# Nanobody design review: a Bacillota aldolase

The target is the bifunctional 2-keto-4-hydroxyglutarate aldolase/2-keto-3-deoxy-6-phosphogluconate aldolase from Bacillota.

Target sequence: MRKEQVIENVMKSGLIVVVRAQSAEEAYRITDACLEGGVKLIEITFTVKGAHHVIEELSKKYDEKDLILGAGTVMDEQTARTAILSGAQYIIAPHLDIPTVTMCHRYRVVAMPGCMTPREISMATEAGVDIVKVFPGEVLGTQFIKAVKGPMPYLNLVVNGGVNENNAKDWIKAGACGVGVGGNITKYAKTGEYHKITATAKQILNSIKEAKEALNG

Starting nanobody, numbered sequentially rather than by an antibody scheme: QVQLVESGGGVVQPGRSLRLSCAASGFTSSPNAEGWYRQAPGKQRELVASIIIRNGFTNYADSVKGRFTISRDNSKNTMYLQMNSLKPEDTAVYYCATVDIYLEEETFEMHWGQGTQVTVSS

Predicted complex (target, then binder):
Amino acid sequence: MRKEQVIENVMKSGLIVVVRAQSAEEAYRITDACLEGGVKLIEITFTVKGAHHVIEELSKKYDEKDLILGAGTVMDEQTARTAILSGAQYIIAPHLDIPTVTMCHRYRVVAMPGCMTPREISMATEAGVDIVKVFPGEVLGTQFIKAVKGPMPYLNLVVNGGVNENNAKDWIKAGACGVGVGGNITKYAKTGEYHKITATAKQILNSIKEAKEALNG
Amino acid sequence: QVQLVESGGGVVQPGRSLRLSCAASGFTSSPNAEGWYRQAPGKQRELVASIIIRNGFTNYADSVKGRFTISRDNSKNTMYLQMNSLKPEDTAVYYCATVDIYLEEETFEMHWGQGTQVTVSS
Repeated sequence: MRKEQVIENVMKSGLIVVVRAQSAEEAYRITDACLEGGVKLIEITFTVKGAHHVIEELSKKYDEKDLILGAGTVMDEQTARTAILSGAQYIIAPHLDIPTVTMCHRYRVVAMPGCMTPREISMATEAGVDIVKVFPGEVLGTQFIKAVKGPMPYLNLVVNGGVNENNAKDWIKAGACGVGVGGNITKYAKTGEYHKITATAKQILNSIKEAKEALNG
Repeated sequence: QVQLVESGGGVVQPGRSLRLSCAASGFTSSPNAEGWYRQAPGKQRELVASIIIRNGFTNYADSVKGRFTISRDNSKNTMYLQMNSLKPEDTAVYYCATVDIYLEEETFEMHWGQGTQVTVSS
């Protein structure tokens, strides 16, 4: 999928589901539940051994029109290259690492580095980043979004960390283009309650859609 | 092992000031961030102010910006919230918190104090 199409889908959907998968089979079950809820964007984290294999298997199983697959917790350029080779269409990092961004851009892959300050966001923008991840949202608050977008209204911001079905709309109303949600959706896999993954994902997507519509009038 | 003790709460009239303190102990290393949160009856806990330790960058809720100031004394491991021009809407339990960020896990952990009551009444 072209970089521009990935960006467009992030802006349209407004939700990236963050998945810590121990196996391809677990990833399939969580992915299916999310897709059933209307999710299009999923990020597989590099927090467990074999994450690149999970990405490979998901990229073979699902068509890119149905699933836009990313890699998360990408800490360096070597991991970014591995994720890209495995089939990741976008790269999400918890921090700003310029070599990682450069690696992504060399292959025309979307990079979403995590930033906590206006200076980091400015550095990411200088490096050509199209979407900045704000992490952790619980620490920064919705006022941070407003404060950054005032002087830099062209920024596209995705917020991670403490986002749930009750507050996702507040981030959108503050000016974020989307949110990343992990355990608040995926926790139900631990108890086998995949229908709750579907229901929670649907609830969050509807909340984002309503908030975006309210802003546009 | 991390222990946070808030103090300085109380009952005050609108327009007055209070200074909250948060004494921290039990650290093995400096946290990534520190903050003050508040919870009014029937409402969710909300961020009031935070500080990023490595560079001193501060964040404030819109409702308190210009009236409240977060600061810390590194020599005493103590965080402060100076609350000026208090309003009845500021009535809440105030919690201090420290935040550890685990980049390699893409997670964070909050450590909470027990809270201190602030009541602003006419």

All structures and binding effects here are computed, not measured.

## CDR2 and CDR3 at the target surface

Variant 1 carries N55D and E106D, and its predicted binding improves on the starting design. In CDR3, the shorter aspartate keeps the salt bridge to target K133 and the hydrogen bonds to the side chain and backbone of target T73, still near the like-charged E43. It gives up packing against target P94 and F135 but adds a backbone hydrogen bond to R20. In CDR2, D55 and the unchanged I52 settle against target T117. Either loop could supply the gain, and both mutations are kept.

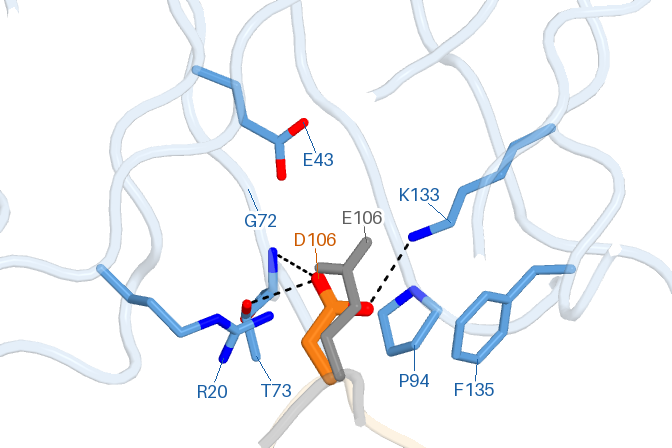
E106D, with the old side chain gray, the new one orange, and target residues including R20, T73 and K133 blue. These views use one predicted model apiece and draw its polar contacts as dashes; only those that persist from model to model count as bonds in the text.

With R54S, I101M and F108Y, variant 2 is a stronger predicted binder than the best design so far. The hydroxyl of Y108 allows hydrogen bonds to target E138 and the G162 backbone while the ring keeps its packing. Flexible M101 reaches target F135 as well as M116 and P136, and binder M110 now rests on target E138. These additions plausibly outweigh the lost salt bridge between binder R54 and target E120. All three mutations carry forward.

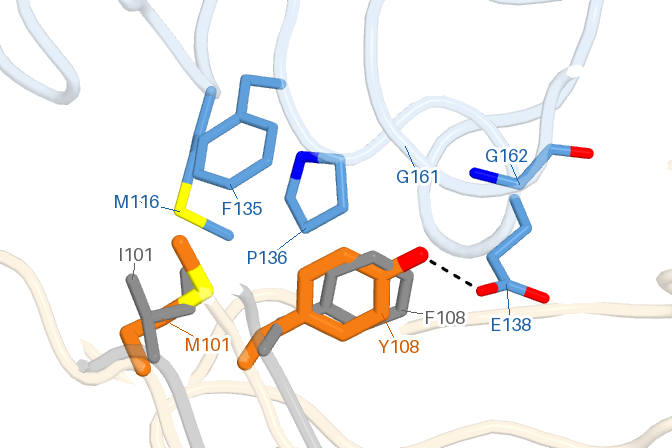
F108Y and I101M among target M116, F135, P136, E138 and G162.

In variant 3, the modelled effect of N59W, L103W, E105T and T107W is strongly unfavorable. Binder W59 spreads across target L140, Q143 and F144, and binder W107 meets target R20. However, position 103 loses target M75, and binder D106 loses its bond to the target T73 backbone. The bulky rings may add surface at the expense of the existing CDR3 fit. The set is dropped.

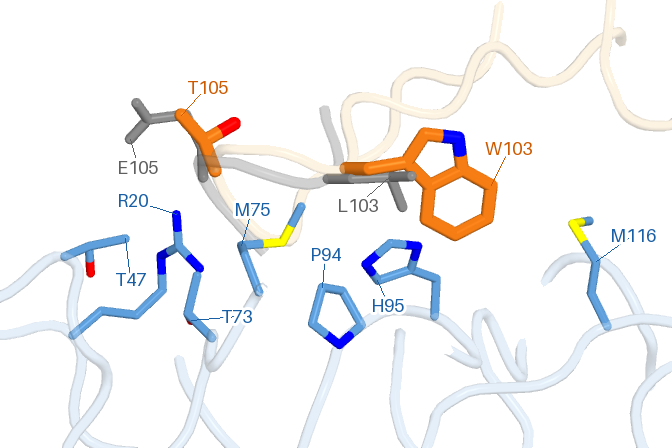
L103W and E105T near target R20, M75, P94 and H95.

## CDR3 and the target's M75, P94 and H95 patch

Variant 4, the L103K and M110R form, is predicted to grip the target less tightly than the best design so far. Binder R110 gains a salt bridge to target E138, while the lysine at 103 keeps target M75 and H95 but loses P94. A charge may suit this largely nonpolar patch poorly, and a new salt bridge need not repay the cost of shedding water. Neither mutation is kept.

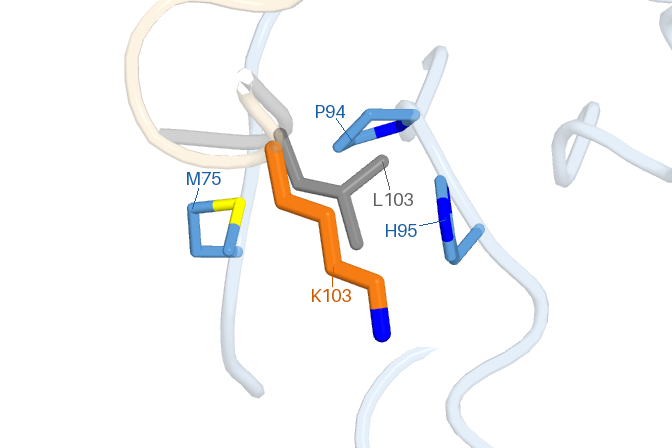
L103K beside target M75, P94 and H95.

Computed affinity following V99L, M101G, L103V and D106P, in variant 5, turns out lower. Binder G101 and V103 make no lasting contact, and L99 trades target V139 for P136. Proline has neither a carboxylate nor a backbone NH, and position 106 loses its bonds to target R20, T73 and K133. With so much of CDR3 disengaged, no single mutation can take the blame. Variant 2 stays in place.

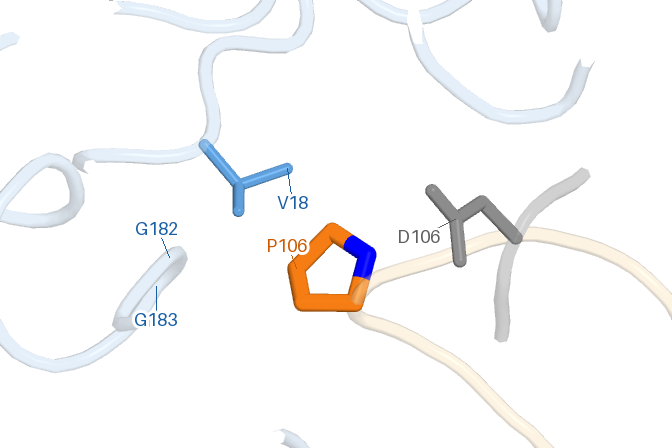
D106P near target V18, G182 and G183, with the old binder laid onto the new pose.

## The surface around target M116 and P118

Variant 6 combines N32D, F57T, V99A and M101I, and predicted binding is essentially unchanged. The smaller T57 and A99 only graze the target, giving up packing on its P118, F144 and V139. The isoleucine at 101 loses target F135, and binder D32 has no steady partner. The contacts do not explain why these losses cost so little. The mutations are not adopted.

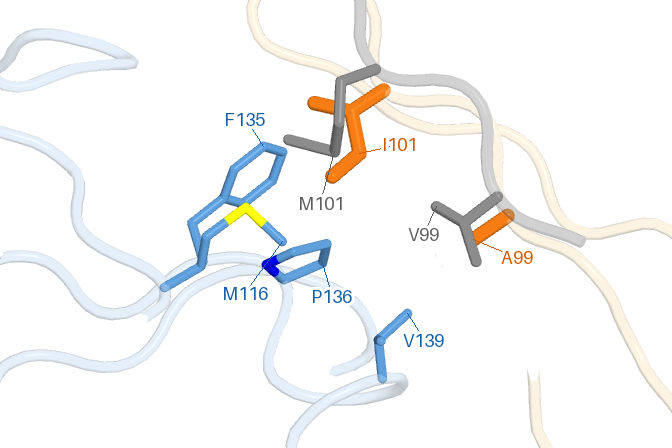
M101I and V99A with target M116, F135, P136 and V139.

With I52F, D55F, L103D and D106G, variant 7 is a far weaker predicted binder than the best design so far. It cannot be placed reliably on the target, so its contacts are unknown. Glycine removes the carboxylate that paired with target K133, aspartate puts a charge where leucine met target M75, and the phenylalanines may crowd target T117. Any of these could contribute, and all are discarded.

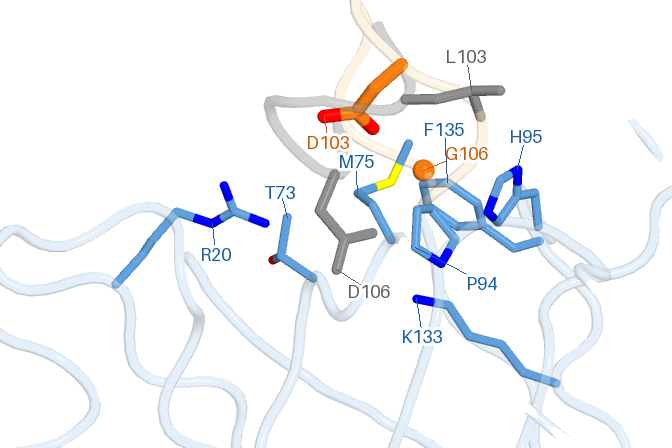
D106G and L103D laid onto the earlier design's pose, near target T73, M75, P94 and K133.

In variant 8, F57W, V99Y and E105W have a strongly unfavorable computed effect. Binder W57 keeps target P118 and F144, binder W105 keeps the backbone bond to target R20, and the tyrosine at 99 extends to target M116 and P136. The visible loss is the bond from binder D106 to the target T73 backbone, as in variant 3. Added bulk may be shifting CDR3, though that hardly accounts for so large a drop. Nothing carries forward.

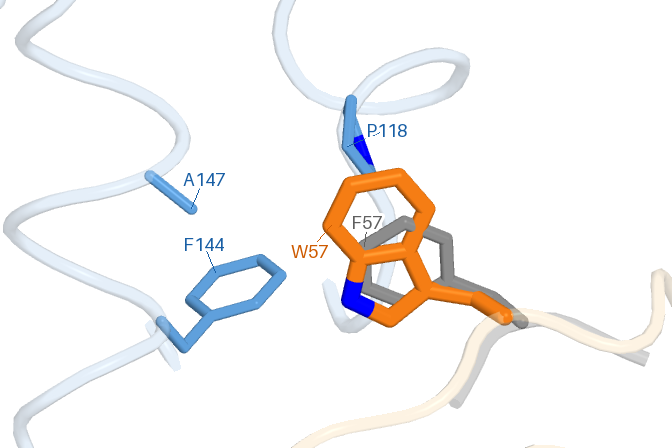
F57W beside target P118, F144 and A147.

Variant 9, the D55Q, F57L, E105Y and D106E form, is expected to hold the target about as tightly as the best design so far. Binder E106 preserves the bonds to target R20, T73 and K133, suggesting that either acid can serve here. The leucine at 57 shifts to target T117, and binder L103 slips off target M75 and H95, with no evident net cost. Variant 2 remains the base.

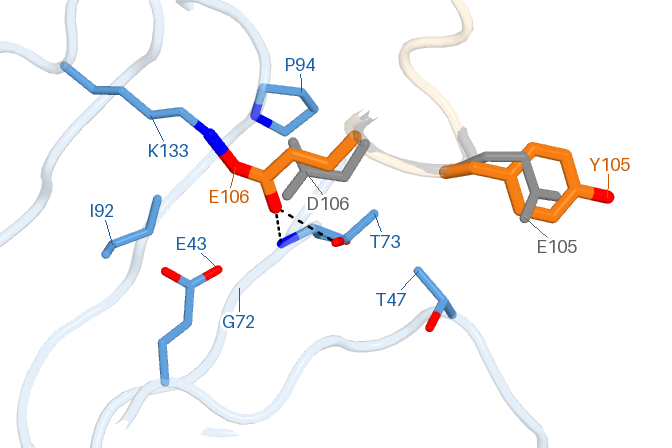
D106E and E105Y with target E43, T47, T73, P94 and K133.

Predicted affinity following N32D, I52V, F57T and E105Q, in variant 10, comes out higher. Binder V52 keeps target M116 and T117 but releases L140, and the threonine at 57 gives up packing on target P118 and F144. Binder Q105 retains the backbone bond to target R20, while binder D32 makes no stable contact. These thinner contacts do not explain the gain. All four mutations enter the new best design so far.

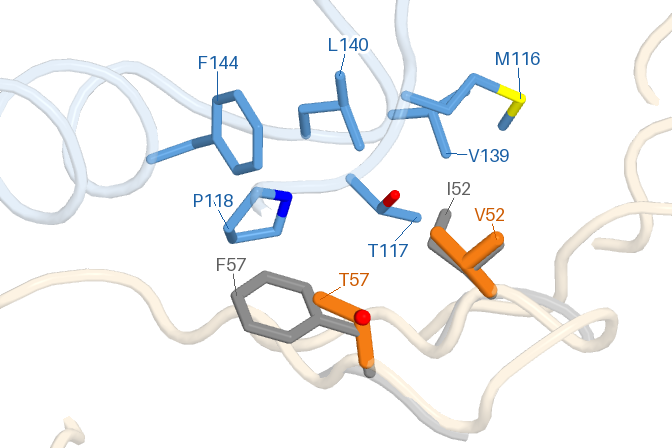
I52V and F57T near target M116, T117, P118, L140 and F144.

## Target V139 and L140, and the CDR3 loop

Variant 11 introduces S50A and L103F, and predicted binding is greatly weakened. Binder F103 meets the same target residues as leucine did. Alanine at 50 lacks the hydroxyl for a hydrogen bond to the target V139 backbone, and binder L47 and N59 both come away from target L140. Serine may therefore help seat this side of the nanobody, although a poor fit of F103 is not excluded. Both mutations are dropped.

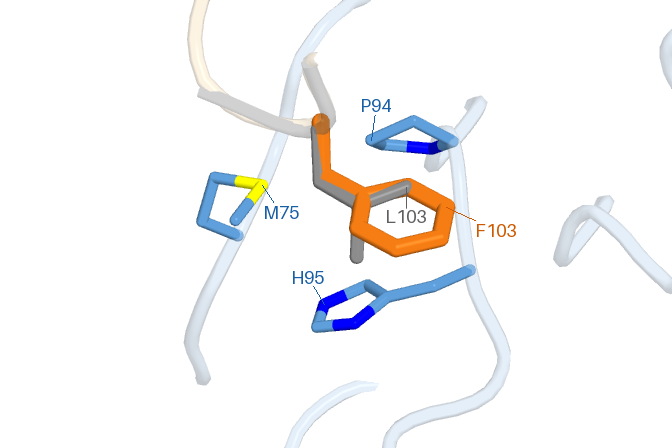
L103F against target M75, P94 and H95.

With T57F, M101I and E104G, variant 12 is a weaker modelled binder than the best design so far. The ring at 57 regains target P118 and F144, but the isoleucine at 101 loses target F135, and binder M110 leaves target E138. Position 104 stays at the fringe, where glycine could loosen the loop. Restoring the aromatic contact is not enough in this combination, and variant 10 stands.

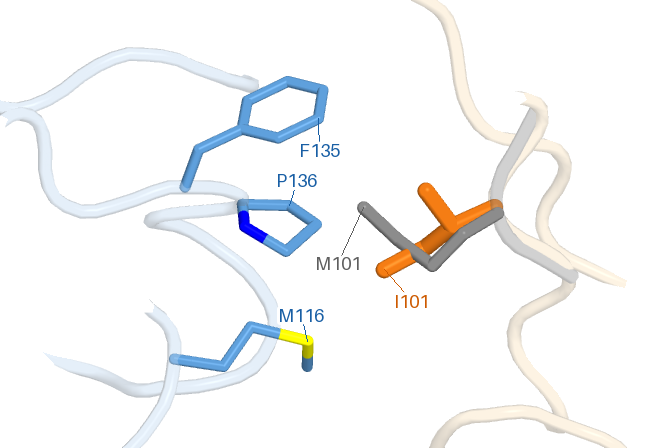
M101I beside target M116, F135 and P136.

In variant 13, the predicted effect of E34V, E104A and Q105E is roughly neutral. Binder position 34 has no persistent contact, and 104 only brushes target T47, T73 and M75. Position 105 bonds to target R20 through its backbone, which either side chain allows. Such peripheral roles probably explain the tolerance. The mutations are not retained.

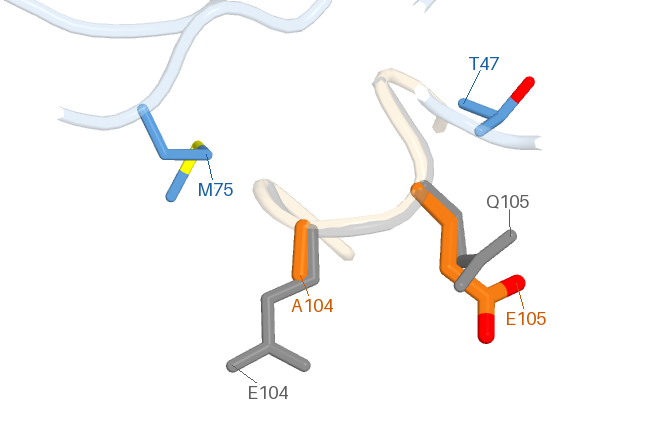
Q105E and E104A near target T47 and M75.

## The target's K133 to V139 stretch and its neighbors

Variant 14, the V52G, V99W, L103I and Y108W form, is predicted to grip far less tightly than the best design so far. No dependable bound structure emerges, so explanations are tentative. Tryptophan at 108 lacks the tyrosine hydroxyl suited to target E138 and G162, another at 99 may crowd target V139, and glycine removes the side chain that lay on target M116 and T117. The set is rejected.

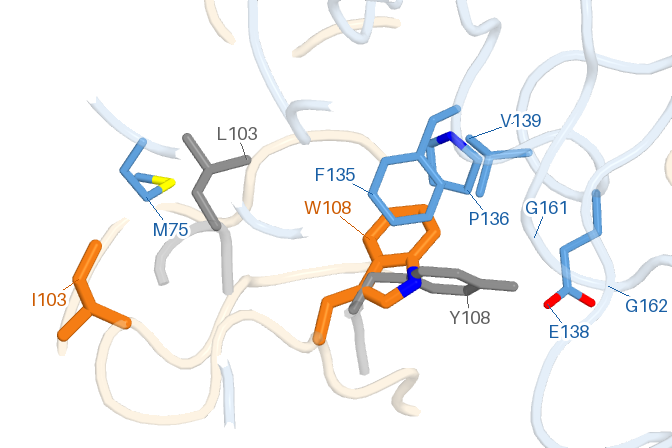
Y108W and L103I laid onto the earlier design's pose, near target M75, F135, E138 and G162.

Modelled affinity following N59S, M101F, D106W and T107I, in variant 15, turns out much lower. Binder W106 still lies against target T73 and P94 but forfeits the aspartate's salt bridge and hydrogen bonds. The phenylalanine at 101 keeps only target M116, and binder Q105 lets go of target R20. A new bond from binder S59 to the target L140 backbone apparently cannot offset these CDR3 losses. None of the mutations is kept.

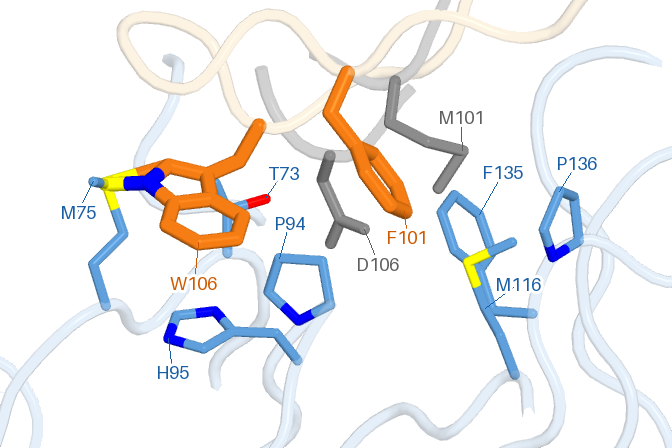
D106W and M101F with target T73, P94, M116, F135 and P136.

Variant 16 pairs V52Q with M110K, and predicted binding is sharply weakened. Binder Q52 forms a hydrogen bond to the target M116 backbone, but both it and binder D55 lose their packing on target T117. Binder K110 forms a salt bridge with target E138, as arginine did in variant 4. Polar groups may be costly where nonpolar side chains sat, though the two effects cannot be separated. Variant 10 is retained.

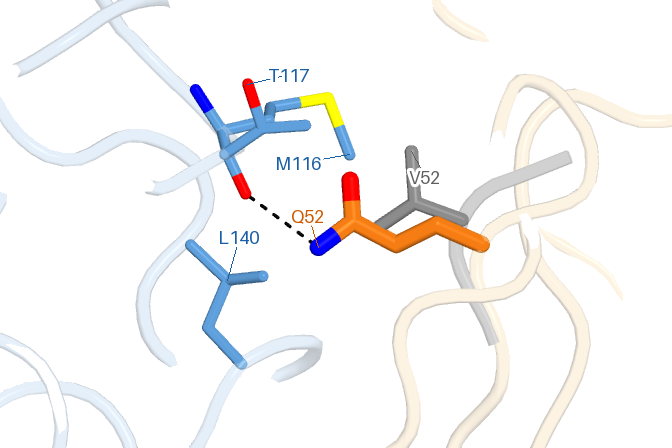
V52Q near target M116, T117 and L140.

With D55N, D106E and Y108F, all returns to starting residues, variant 17 is a far weaker predicted binder. The ring at 108 keeps its packing but loses the hydrogen bonds to target E138 and G162. Binder E106 loses the backbone bond to target R20, and packing on target M116 and T117 thins. Since D106E is tolerated in variant 9, the missing hydroxyl is a plausible cause, though it is not isolated. The reversions are dropped.

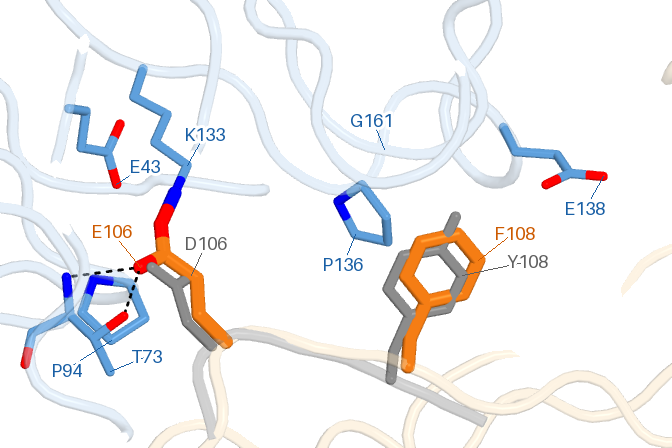
D106E and Y108F with target T73, K133, P136, E138 and G161.

In variant 18, S30T, V99A, M101I and E104A have an unfavorable computed effect. Alanine at 99 scarcely reaches target V139, and isoleucine at 101 loses target F135. Binder L47 and M110 release target L140 and E138 respectively, while binder positions 30 and 104 stay peripheral. Looser packing is a likely cause, but V99A and M101I also appear in the neutral variant 6, so their cost may depend on context or be masked there. The set is not adopted.

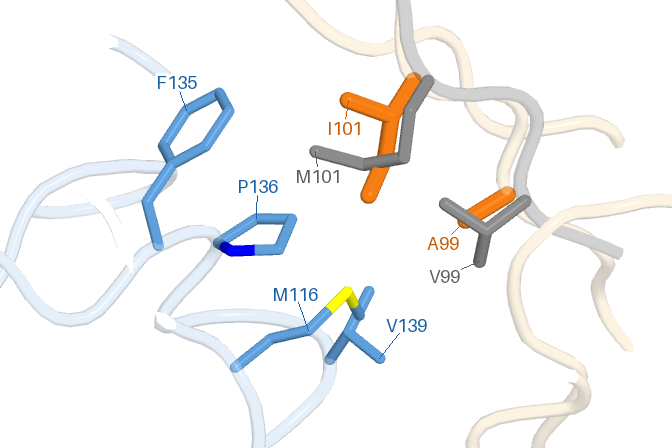
M101I and V99A beside target M116, F135, P136 and V139.

## The whole interface

The best design overall is variant 10, which is predicted to bind far better than the start and has a confidently modelled interface. It carries N32D, I52V, R54S, N55D, F57T, I101M, E105Q, E106D and F108Y.

Final sequence: QVQLVESGGGVVQPGRSLRLSCAASGFTSSPDAEGWYRQAPGKQRELVASIVISDGTTNYADSVKGRFTISRDNSKNTMYLQMNSLKPEDTAVYYCATVDMYLEQDTYEMHWGQGTQVTVSS

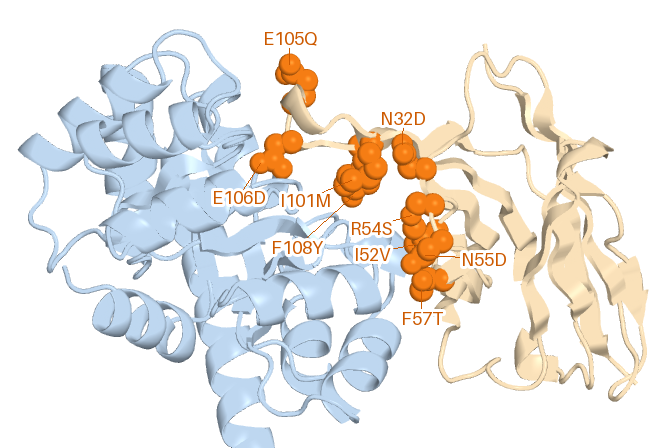
The final complex, with the target pale blue, the binder pale orange, and side chains that differ from the start as orange spheres.

Every variant changes several residues, so preferences at single positions are inferences. In CDR3, the predictions favor an acid at 106 for target K133 and T73, and tyrosine at 108 to pack against target F135 and P136 while bonding to E138 and G162. Moderate nonpolar side chains complete the loop: valine at 99 for target V139, methionine at 101 for target M116, F135 and P136, leucine at 103 for target M75, P94 and H95, and methionine at 110 for target E138.

Outside CDR3, the favored design bonds binder Y37 and S50 to the backbone of target E138 and V139, and rests binder L47 and N59 on target L140. A compact aliphatic residue at 52 and aspartate at 55 cover target T117. Position 57 needs no aromatic ring, and 105 accepts several side chains, probably because its bond comes from the backbone.

The predictions disfavor combinations that remove the acid at 106 or the hydroxyls at 50 and 108, replace L103, put a positive charge at 110, or place a large aromatic at 99. Extra bulk and new salt bridges do not by themselves raise predicted affinity, so the existing hydrogen bonds and close packing are the features to preserve.